Substitutions in a minibinder against a TfoX N-terminal domain-containing protein

The target was a TfoX N-terminal domain-containing protein from Pseudomonadota.

Target sequence: MAFDPDLAAHVRRLLIRRLPDGVAVDDITEKKMFGGLAFMVRGKLCAAISGRDGCEVMLRIGKAHHDAALKHEGVRTTVMKGKEYRGYIDLDETAFPMLEDWVALALRHNQELSAAAPRRSREKSSTKHASRPDKTA

Starting binder sequence: QSLIDWPDIEDGMDRFVIHFDKLMKEFPFLKKEVEEPGSFAFFLAFFEYALKHYPDEFRRIIYQ

A model of the two together, with the target as the first chain:
Amino acid sequence: MAFDPDLAAHVRRLLIRRLPDGVAVDDITEKKMFGGLAFMVRGKLCAAISGRDGCEVMLRIGKAHHDAALKHEGVRTTVMKGKEYRGYIDLDETAFPMLEDWVALALRHNQELSAAAPRRSREKSSTKHASRPDKTA
Amino acid sequence: QSLIDWPDIEDGMDRFVIHFDKLMKEFPFLKKEVEEPGSFAFFLAFFEYALKHYPDEFRRIIYQ
Repeated sequence: MAFDPDLAAHVRRLLIRRLPDGVAVDDITEKKMFGGLAFMVRGKLCAAISGRDGCEVMLRIGKAHHDAALKHEGVRTTVMKGKEYRGYIDLDETAFPMLEDWVALALRHNQELSAAAPRRSREKSSTKHASRPDKTA
Repeated sequence: QSLIDWPDIEDGMDRFVIHFDKLMKEFPFLKKEVEEPGSFAFFLAFFEYALKHYPDEFRRIIYQ
């Protein structure tokens, strides 16, 4: 098993606990990838279990909070192949006492992304049948 | 030039995660480009690699 299942369960519980109004538990999906675990919220990457031992947490908190987050112990910029990804942080165990707060920050950013995202037409509830919905909506 | 410059690279990353199982089924050779497991960080490196080396094939899957 490549990721710590207890850490994954903990992150899942925190996500559910801190979901903002209007986001349902069913909007959380999980994807196993490369021995890690990704948590998607409303189709956007929000959190992941990562690190070489599967014992770190990656969070998407957005660029606006990135520099402030780096001032905290156990928080680093996510780096891949020598490239830094601002807006993504990796948390080791020394950051876990505040993990719920970090998860809440990631969920706040996720909500901001969803509010700004182009609306897909999956929930066209304006008028379902009466108005010939072939292409105008 | 917009063919390699995603209008929203983070949207591309999100779509990669959504379609990951399909991508691995359609392009099994891509598994060889990433170290076997234990690091989610290799996902983002893999995404950058696929965009750089197989942009048309990759886009076709994640935007289809």

All the structures and binding effects described here were computed, and none was measured.

The first mutant, L44F, was predicted to stabilize the complex greatly. Leu44, in the binder's third helix, had rested against the target's Met80, whereas phenylalanine reached Met58, Thr78, Tyr85 and Tyr88. Binder residues 39 to 41 also gained hydrogen bonds to target Ser50. The broad ring probably filled this partly aromatic surface better, and the mutant became the running best.

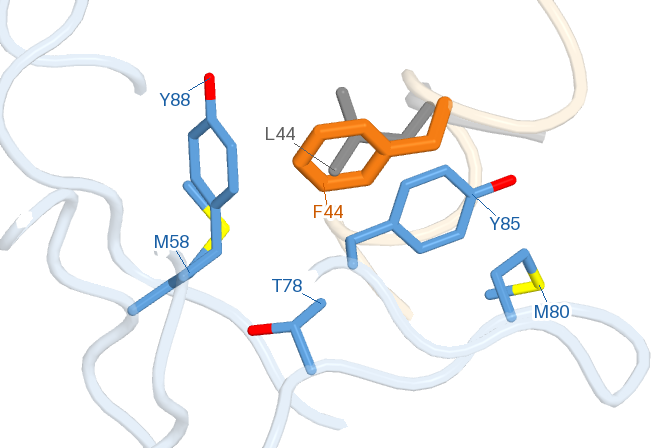
L44F, with the old side chain gray, the new one orange, and target Met58, Thr78, Met80, Tyr85 and Tyr88 blue. The close-ups each come from a single predicted structure, whose polar contacts are dashed; the description keeps to bonds found in a majority of the models.

V34A+G38K was predicted to be beneficial, and both substitutions were carried forward. In the second helix, Ala34 kept valine's contact with target Phe34 and added a hydrogen bond between their backbones. In the following loop, Gly38 had only grazed target Gly51 and Arg52. Lysine made backbone hydrogen bonds to both and to Phe34, which it also lay against. Neither substitution was tested alone, so the credit could not be divided.

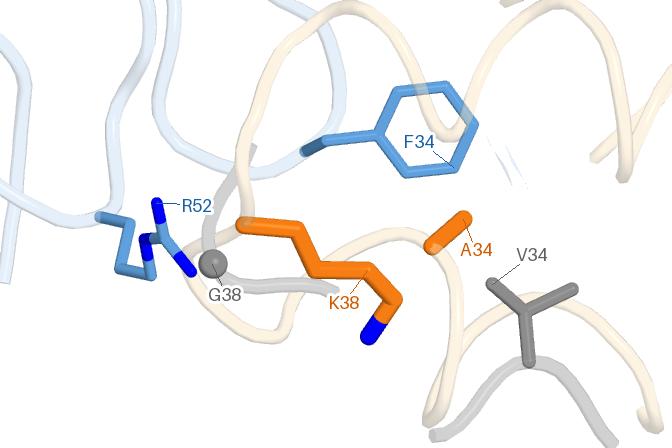
V34A+G38K, with target Phe34 and Arg52.

K38D was predicted to be deleterious and was dropped. Aspartate formed a salt bridge with target Arg52 and a backbone hydrogen bond to Ser50, but gave up lysine's backbone bonds to Phe34, Gly51 and Arg52. The loop's fit apparently mattered more than a pairing of charges.

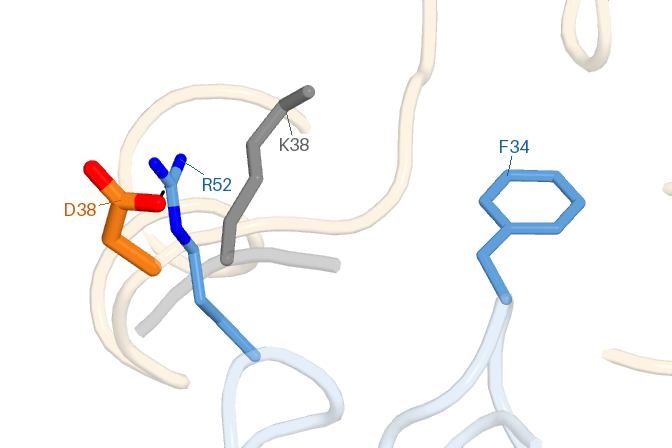
K38D, with target Phe34 and Arg52.

D14M+P37D was predicted to destabilize the complex severely. Asp14, in the first helix, had touched target Lys44, hydrogen-bonded to the Leu45 backbone and formed a salt bridge with Arg60, while the binder's loop residue Pro37 had touched target Met1. The mutant could not be placed reliably on the target. Methionine cannot reproduce aspartate's polar bonds, but either substitution could have been responsible, and neither was kept.

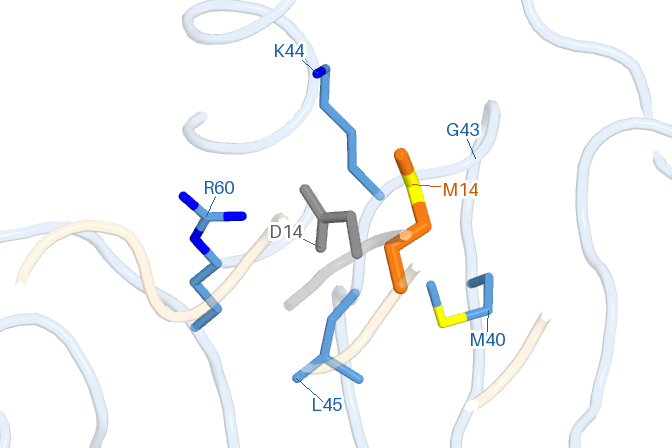
D14M, with target Met40, Gly43, Lys44, Leu45 and Arg60.

For I18Y, the predicted effect was neutral, and the running best stood. This first-helix position traded its contact with target Gly43 for a backbone hydrogen bond to target Lys31, whose salt bridge with binder Asp21 disappeared. Gains and losses may have cancelled.

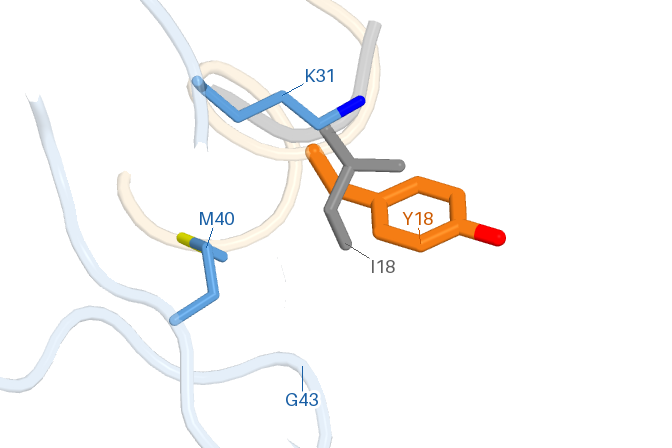
I18Y, with target Lys31, Met40 and Gly43.

F46M was predicted to be advantageous and joined the running best. From the third helix, both side chains touched target Phe34, but with methionine the binder's Phe20 and Leu30 met that ring too, although Ala34 lost its backbone bond to it. A flexible side chain may have let its neighbours close in.

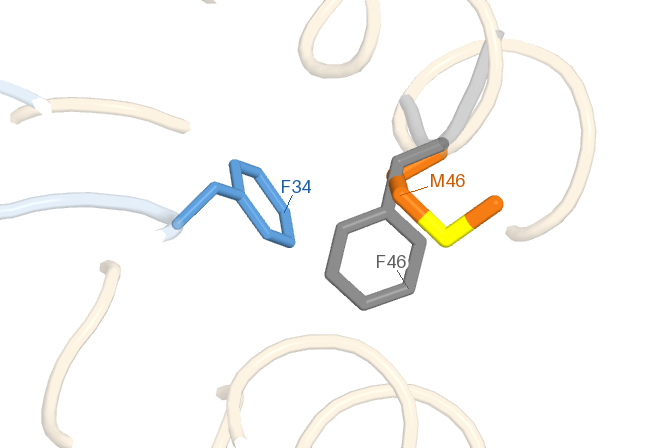
F46M, with target Phe34.

F44I was predicted to be highly damaging, so phenylalanine stayed. The ring had spanned target Met58, Thr78, Tyr85 and Tyr88, whereas isoleucine reached only Tyr85, and binder Glu10 lost its hydrogen bond to Tyr88. Together with the original leucine, this suggested that the site needed a ring's reach as well as hydrophobicity.

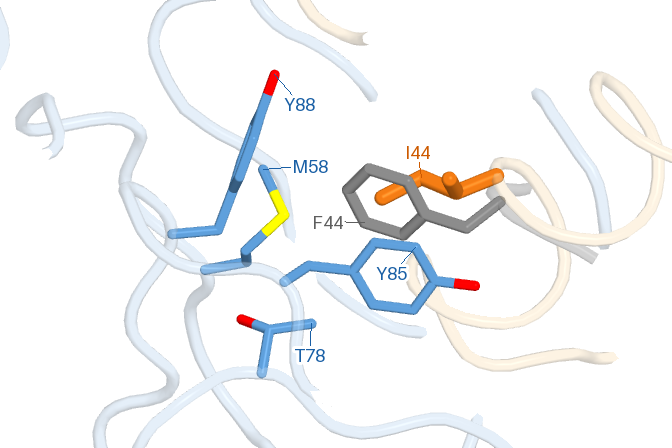
F44I, with target Met58, Thr78, Tyr85 and Tyr88.

F43A, one position along the helix, was predicted to destabilize the complex and was set aside. Phe43 had lain against target Met33 and Leu45, while alanine touched only Phe34. A methyl group was presumably too small to cover that hydrophobic patch.

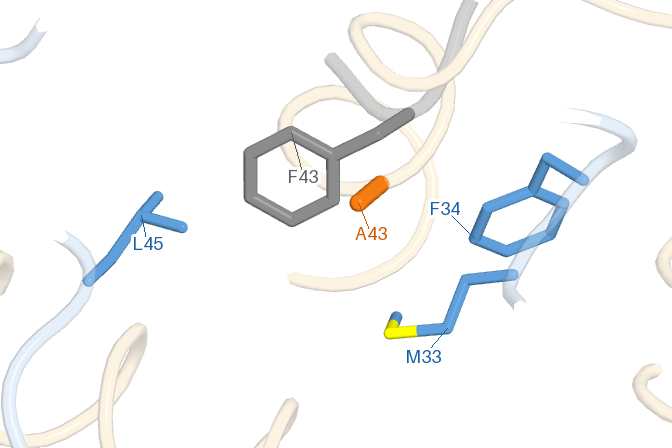
F43A, with target Met33, Phe34 and Leu45.

With I18E, the predicted effect was deleterious, and isoleucine remained. Glutamate gave up contacts with target Met40 and Gly43 for a backbone hydrogen bond to Lys31. Tyrosine had made a similar exchange without penalty, so the cost may have come from the charge.

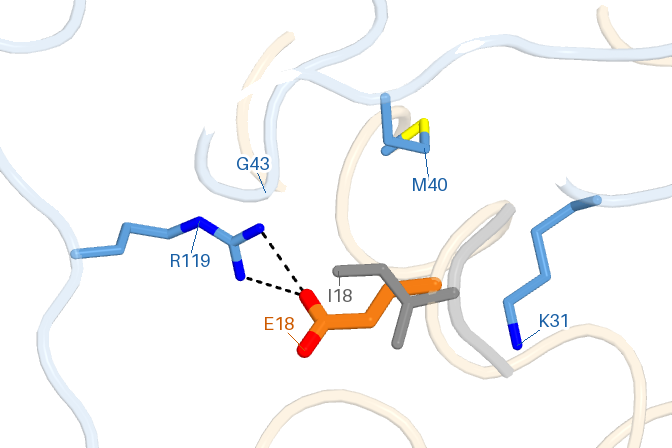
I18E, with target Lys31, Met40, Gly43 and Arg119.

V17I was predicted to be tolerated, without a gain, and was not adopted. In the first helix, isoleucine kept valine's contacts with target Lys31, Met33 and Met40 and added Leu45. However, binder Ile18 and Phe20 lost touch with target Met40 and Lys31 respectively, perhaps offsetting the extra packing.

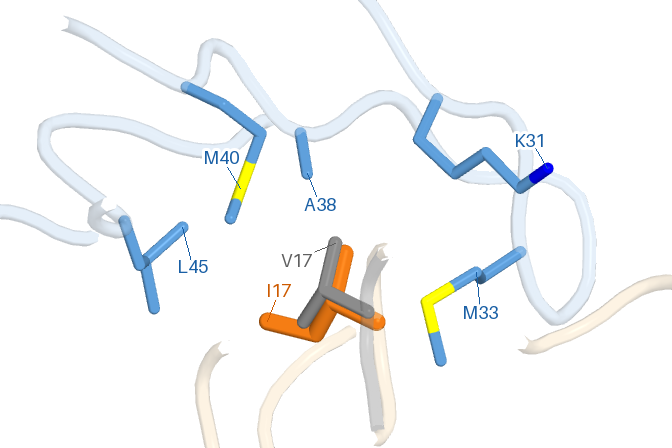
V17I, with target Lys31, Met33, Ala38, Met40 and Leu45.

K38L was predicted to be strongly deleterious and was discarded. In the running best, Lys38 lay against target Phe34 and made backbone hydrogen bonds with it and Gly51. Leucine merely brushed Gly51, Arg52 and Asp53. As with aspartate, changing the side chain cost backbone bonds, suggesting that lysine helped position the loop.

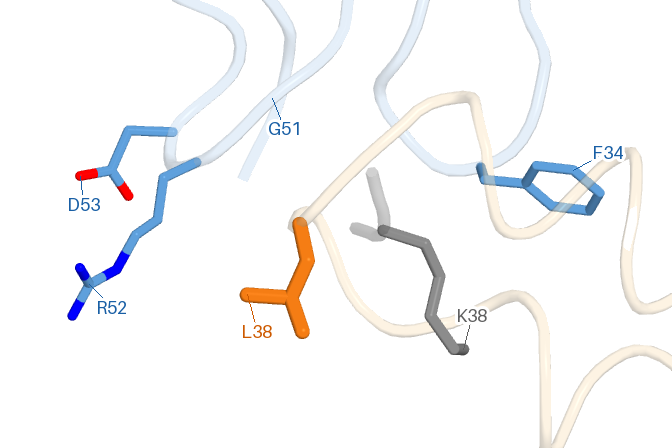
K38L, with target Phe34, Gly51, Arg52 and Asp53.

For P37S, a large destabilization was predicted, so proline was retained. It had touched target Gly51, whereas serine found no lasting contact, and neighbouring Lys38 lost its backbone bond to target Phe34. Proline restricts the backbone and probably held the loop in a suitable shape.

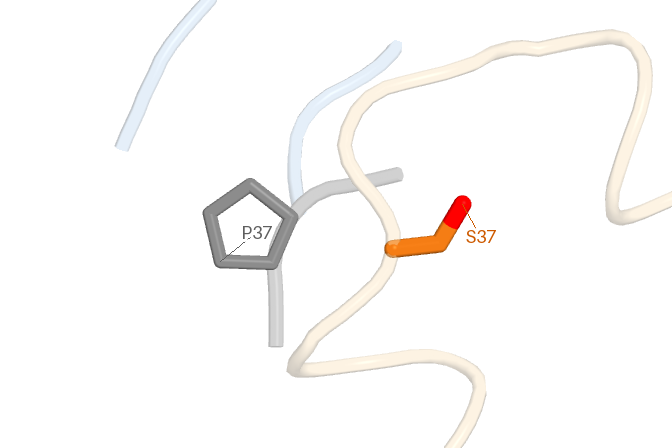
P37S, with the old binder laid onto the new pose and no target residue near enough to draw.

F42I was predicted to be damaging and went no further. Phe42, in the third helix, had bridged target Phe34 and Met80, but isoleucine kept only Met80. Binder Met24 and Lys31 gained contacts with Phe34, apparently without making up for the missing ring.

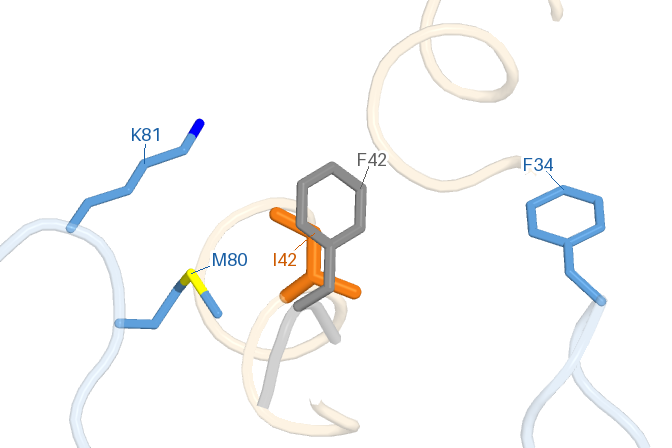
F42I, with target Phe34, Met80 and Lys81.

M13F was predicted to destabilize the complex and was not kept. Met13, in the first helix, had scarcely reached target Tyr88, while phenylalanine settled against both Tyr85 and Tyr88. Yet binder Phe20, Leu30 and Pro37 lost contacts, so the added bulk may have shifted the binder unfavourably.

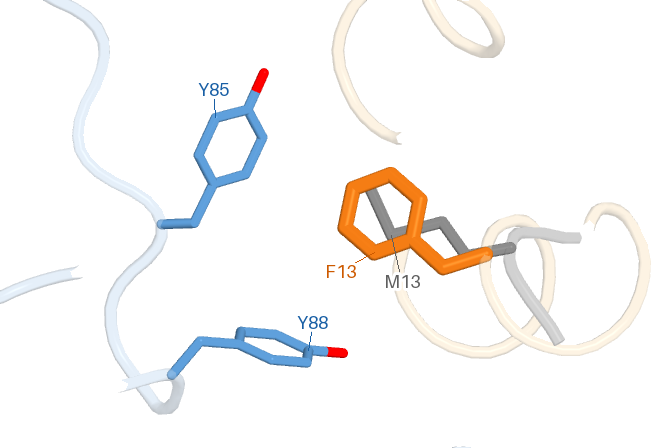
M13F, with target Tyr85 and Tyr88.

F40Y was predicted to be severely damaging and was rejected. Phe40, in the third helix, had nestled among target Met33, Ala38, Leu45, Ala48, Ser50 and Met58. Tyrosine lost Met33, Ala38, Leu45 and the backbone bond to Ser50, instead touching Glu56 and hydrogen-bonding to Asp90. The hydroxyl's need for a polar partner probably drew the ring out of its largely nonpolar seat.

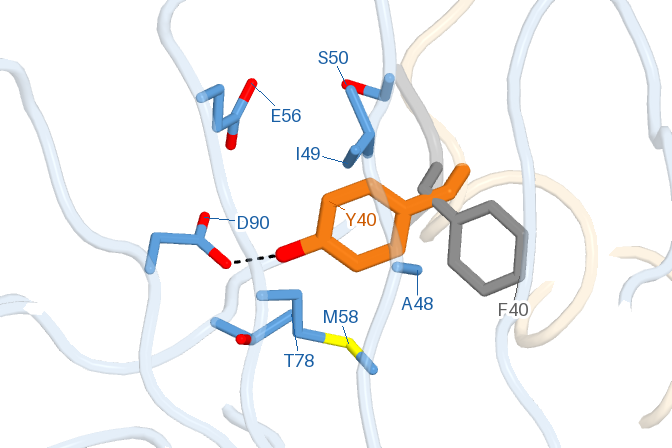
F40Y, with target Ala48, Ser50, Glu56, Met58 and Asp90.

F40I was predicted to be neutral, leaving the running best unchanged. Isoleucine kept target Met33, Ala48, Ser50 and Met58, including the backbone bond to Ser50, and exchanged Ala38 and Leu45 for Gly36 and Ile49. This site seemed to need a nonpolar side chain more than an aromatic one.

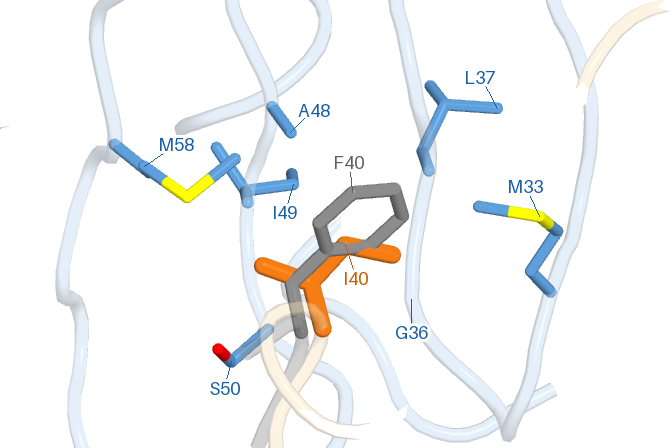
F40I, with target Met33, Gly36, Ala48, Ile49, Ser50 and Met58.

I18V was predicted to be tolerated but brought no advantage, so it was not carried forward. Valine replaced isoleucine's contacts with target Met40 and Gly43 by a backbone hydrogen bond to Lys31. Those contacts therefore looked dispensable, consistent with charge having been glutamate's problem.

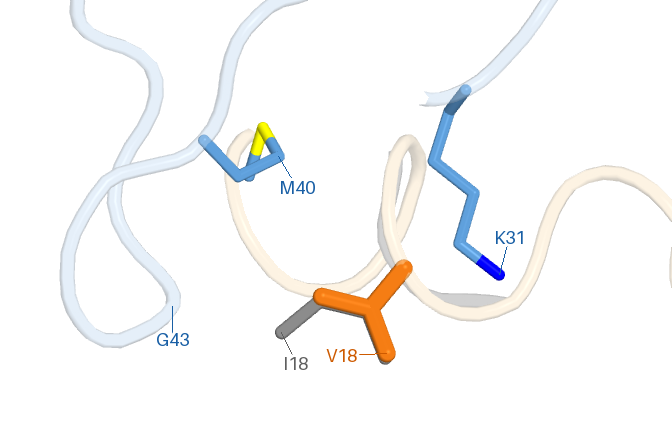
I18V, with target Lys31, Met40 and Gly43.

For S39Y, the predicted effect was deleterious, and serine stayed. This loop residue had only skimmed target Ser50 and Met80. Tyrosine lay against Arg52 and Met80, but binder Ile18, Leu30 and Pro37 lost contacts, possibly because the large ring displaced the loop.

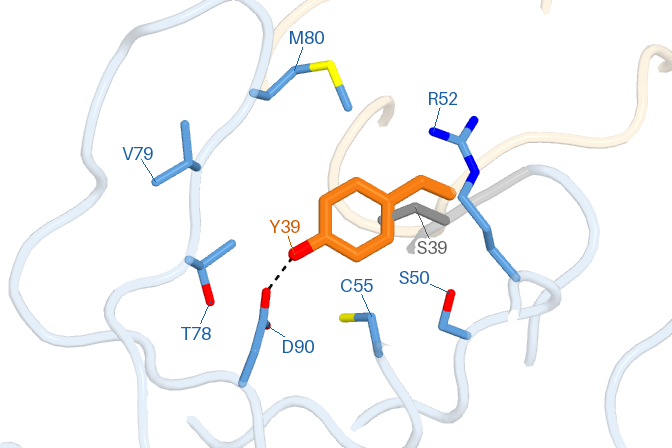
S39Y, with target Ser50, Arg52, Met80 and nearby residues.

The best design overall carried V34A+G38K+L44F+F46M. It was predicted to form a far more stable complex than the starting binder, with a confidently modelled interface.

Final binder sequence: QSLIDWPDIEDGMDRFVIHFDKLMKEFPFLKKEAEEPKSFAFFFAMFEYALKHYPDEFRRIIYQ

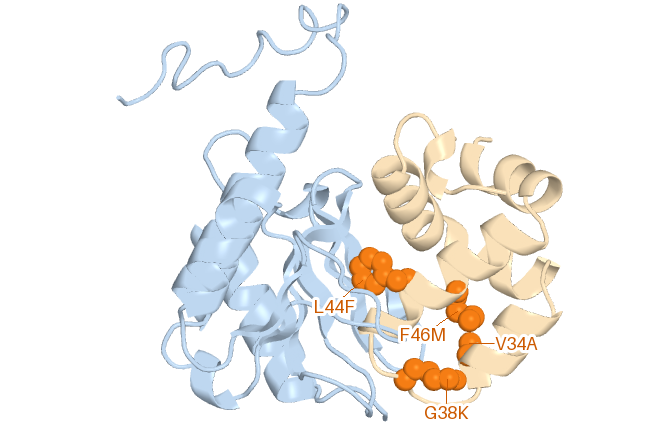
The final complex, with the target pale blue, the binder pale orange and the substituted side chains as orange spheres.

Against this target, the predictions favoured a hydrophobic face on the binder's third helix: phenylalanine or isoleucine at 40, an aromatic ring at 44 against target Tyr85 and Tyr88, phenylalanines at 42 and 43, and methionine at 46 beside target Phe34. In the binder's loop they favoured Pro37, Lys38 and a small residue at 39, with the backbone bonded to target Phe34 and Gly51. The binder's first helix accepted valine or isoleucine at 17 and varied uncharged residues at 18. Binder Glu10, Asp14, Asp21 and Glu48 made modelled salt bridges to target Arg60, Lys31 and Lys83, though none was tested alone.

The binder changes to avoid, by the same predictions, were tyrosine at 40, smaller side chains at 42 to 44, negative charge at 18 or 38, leucine at 38, loss of Pro37, and large rings at 13 or 39, where new local contacts came with losses elsewhere.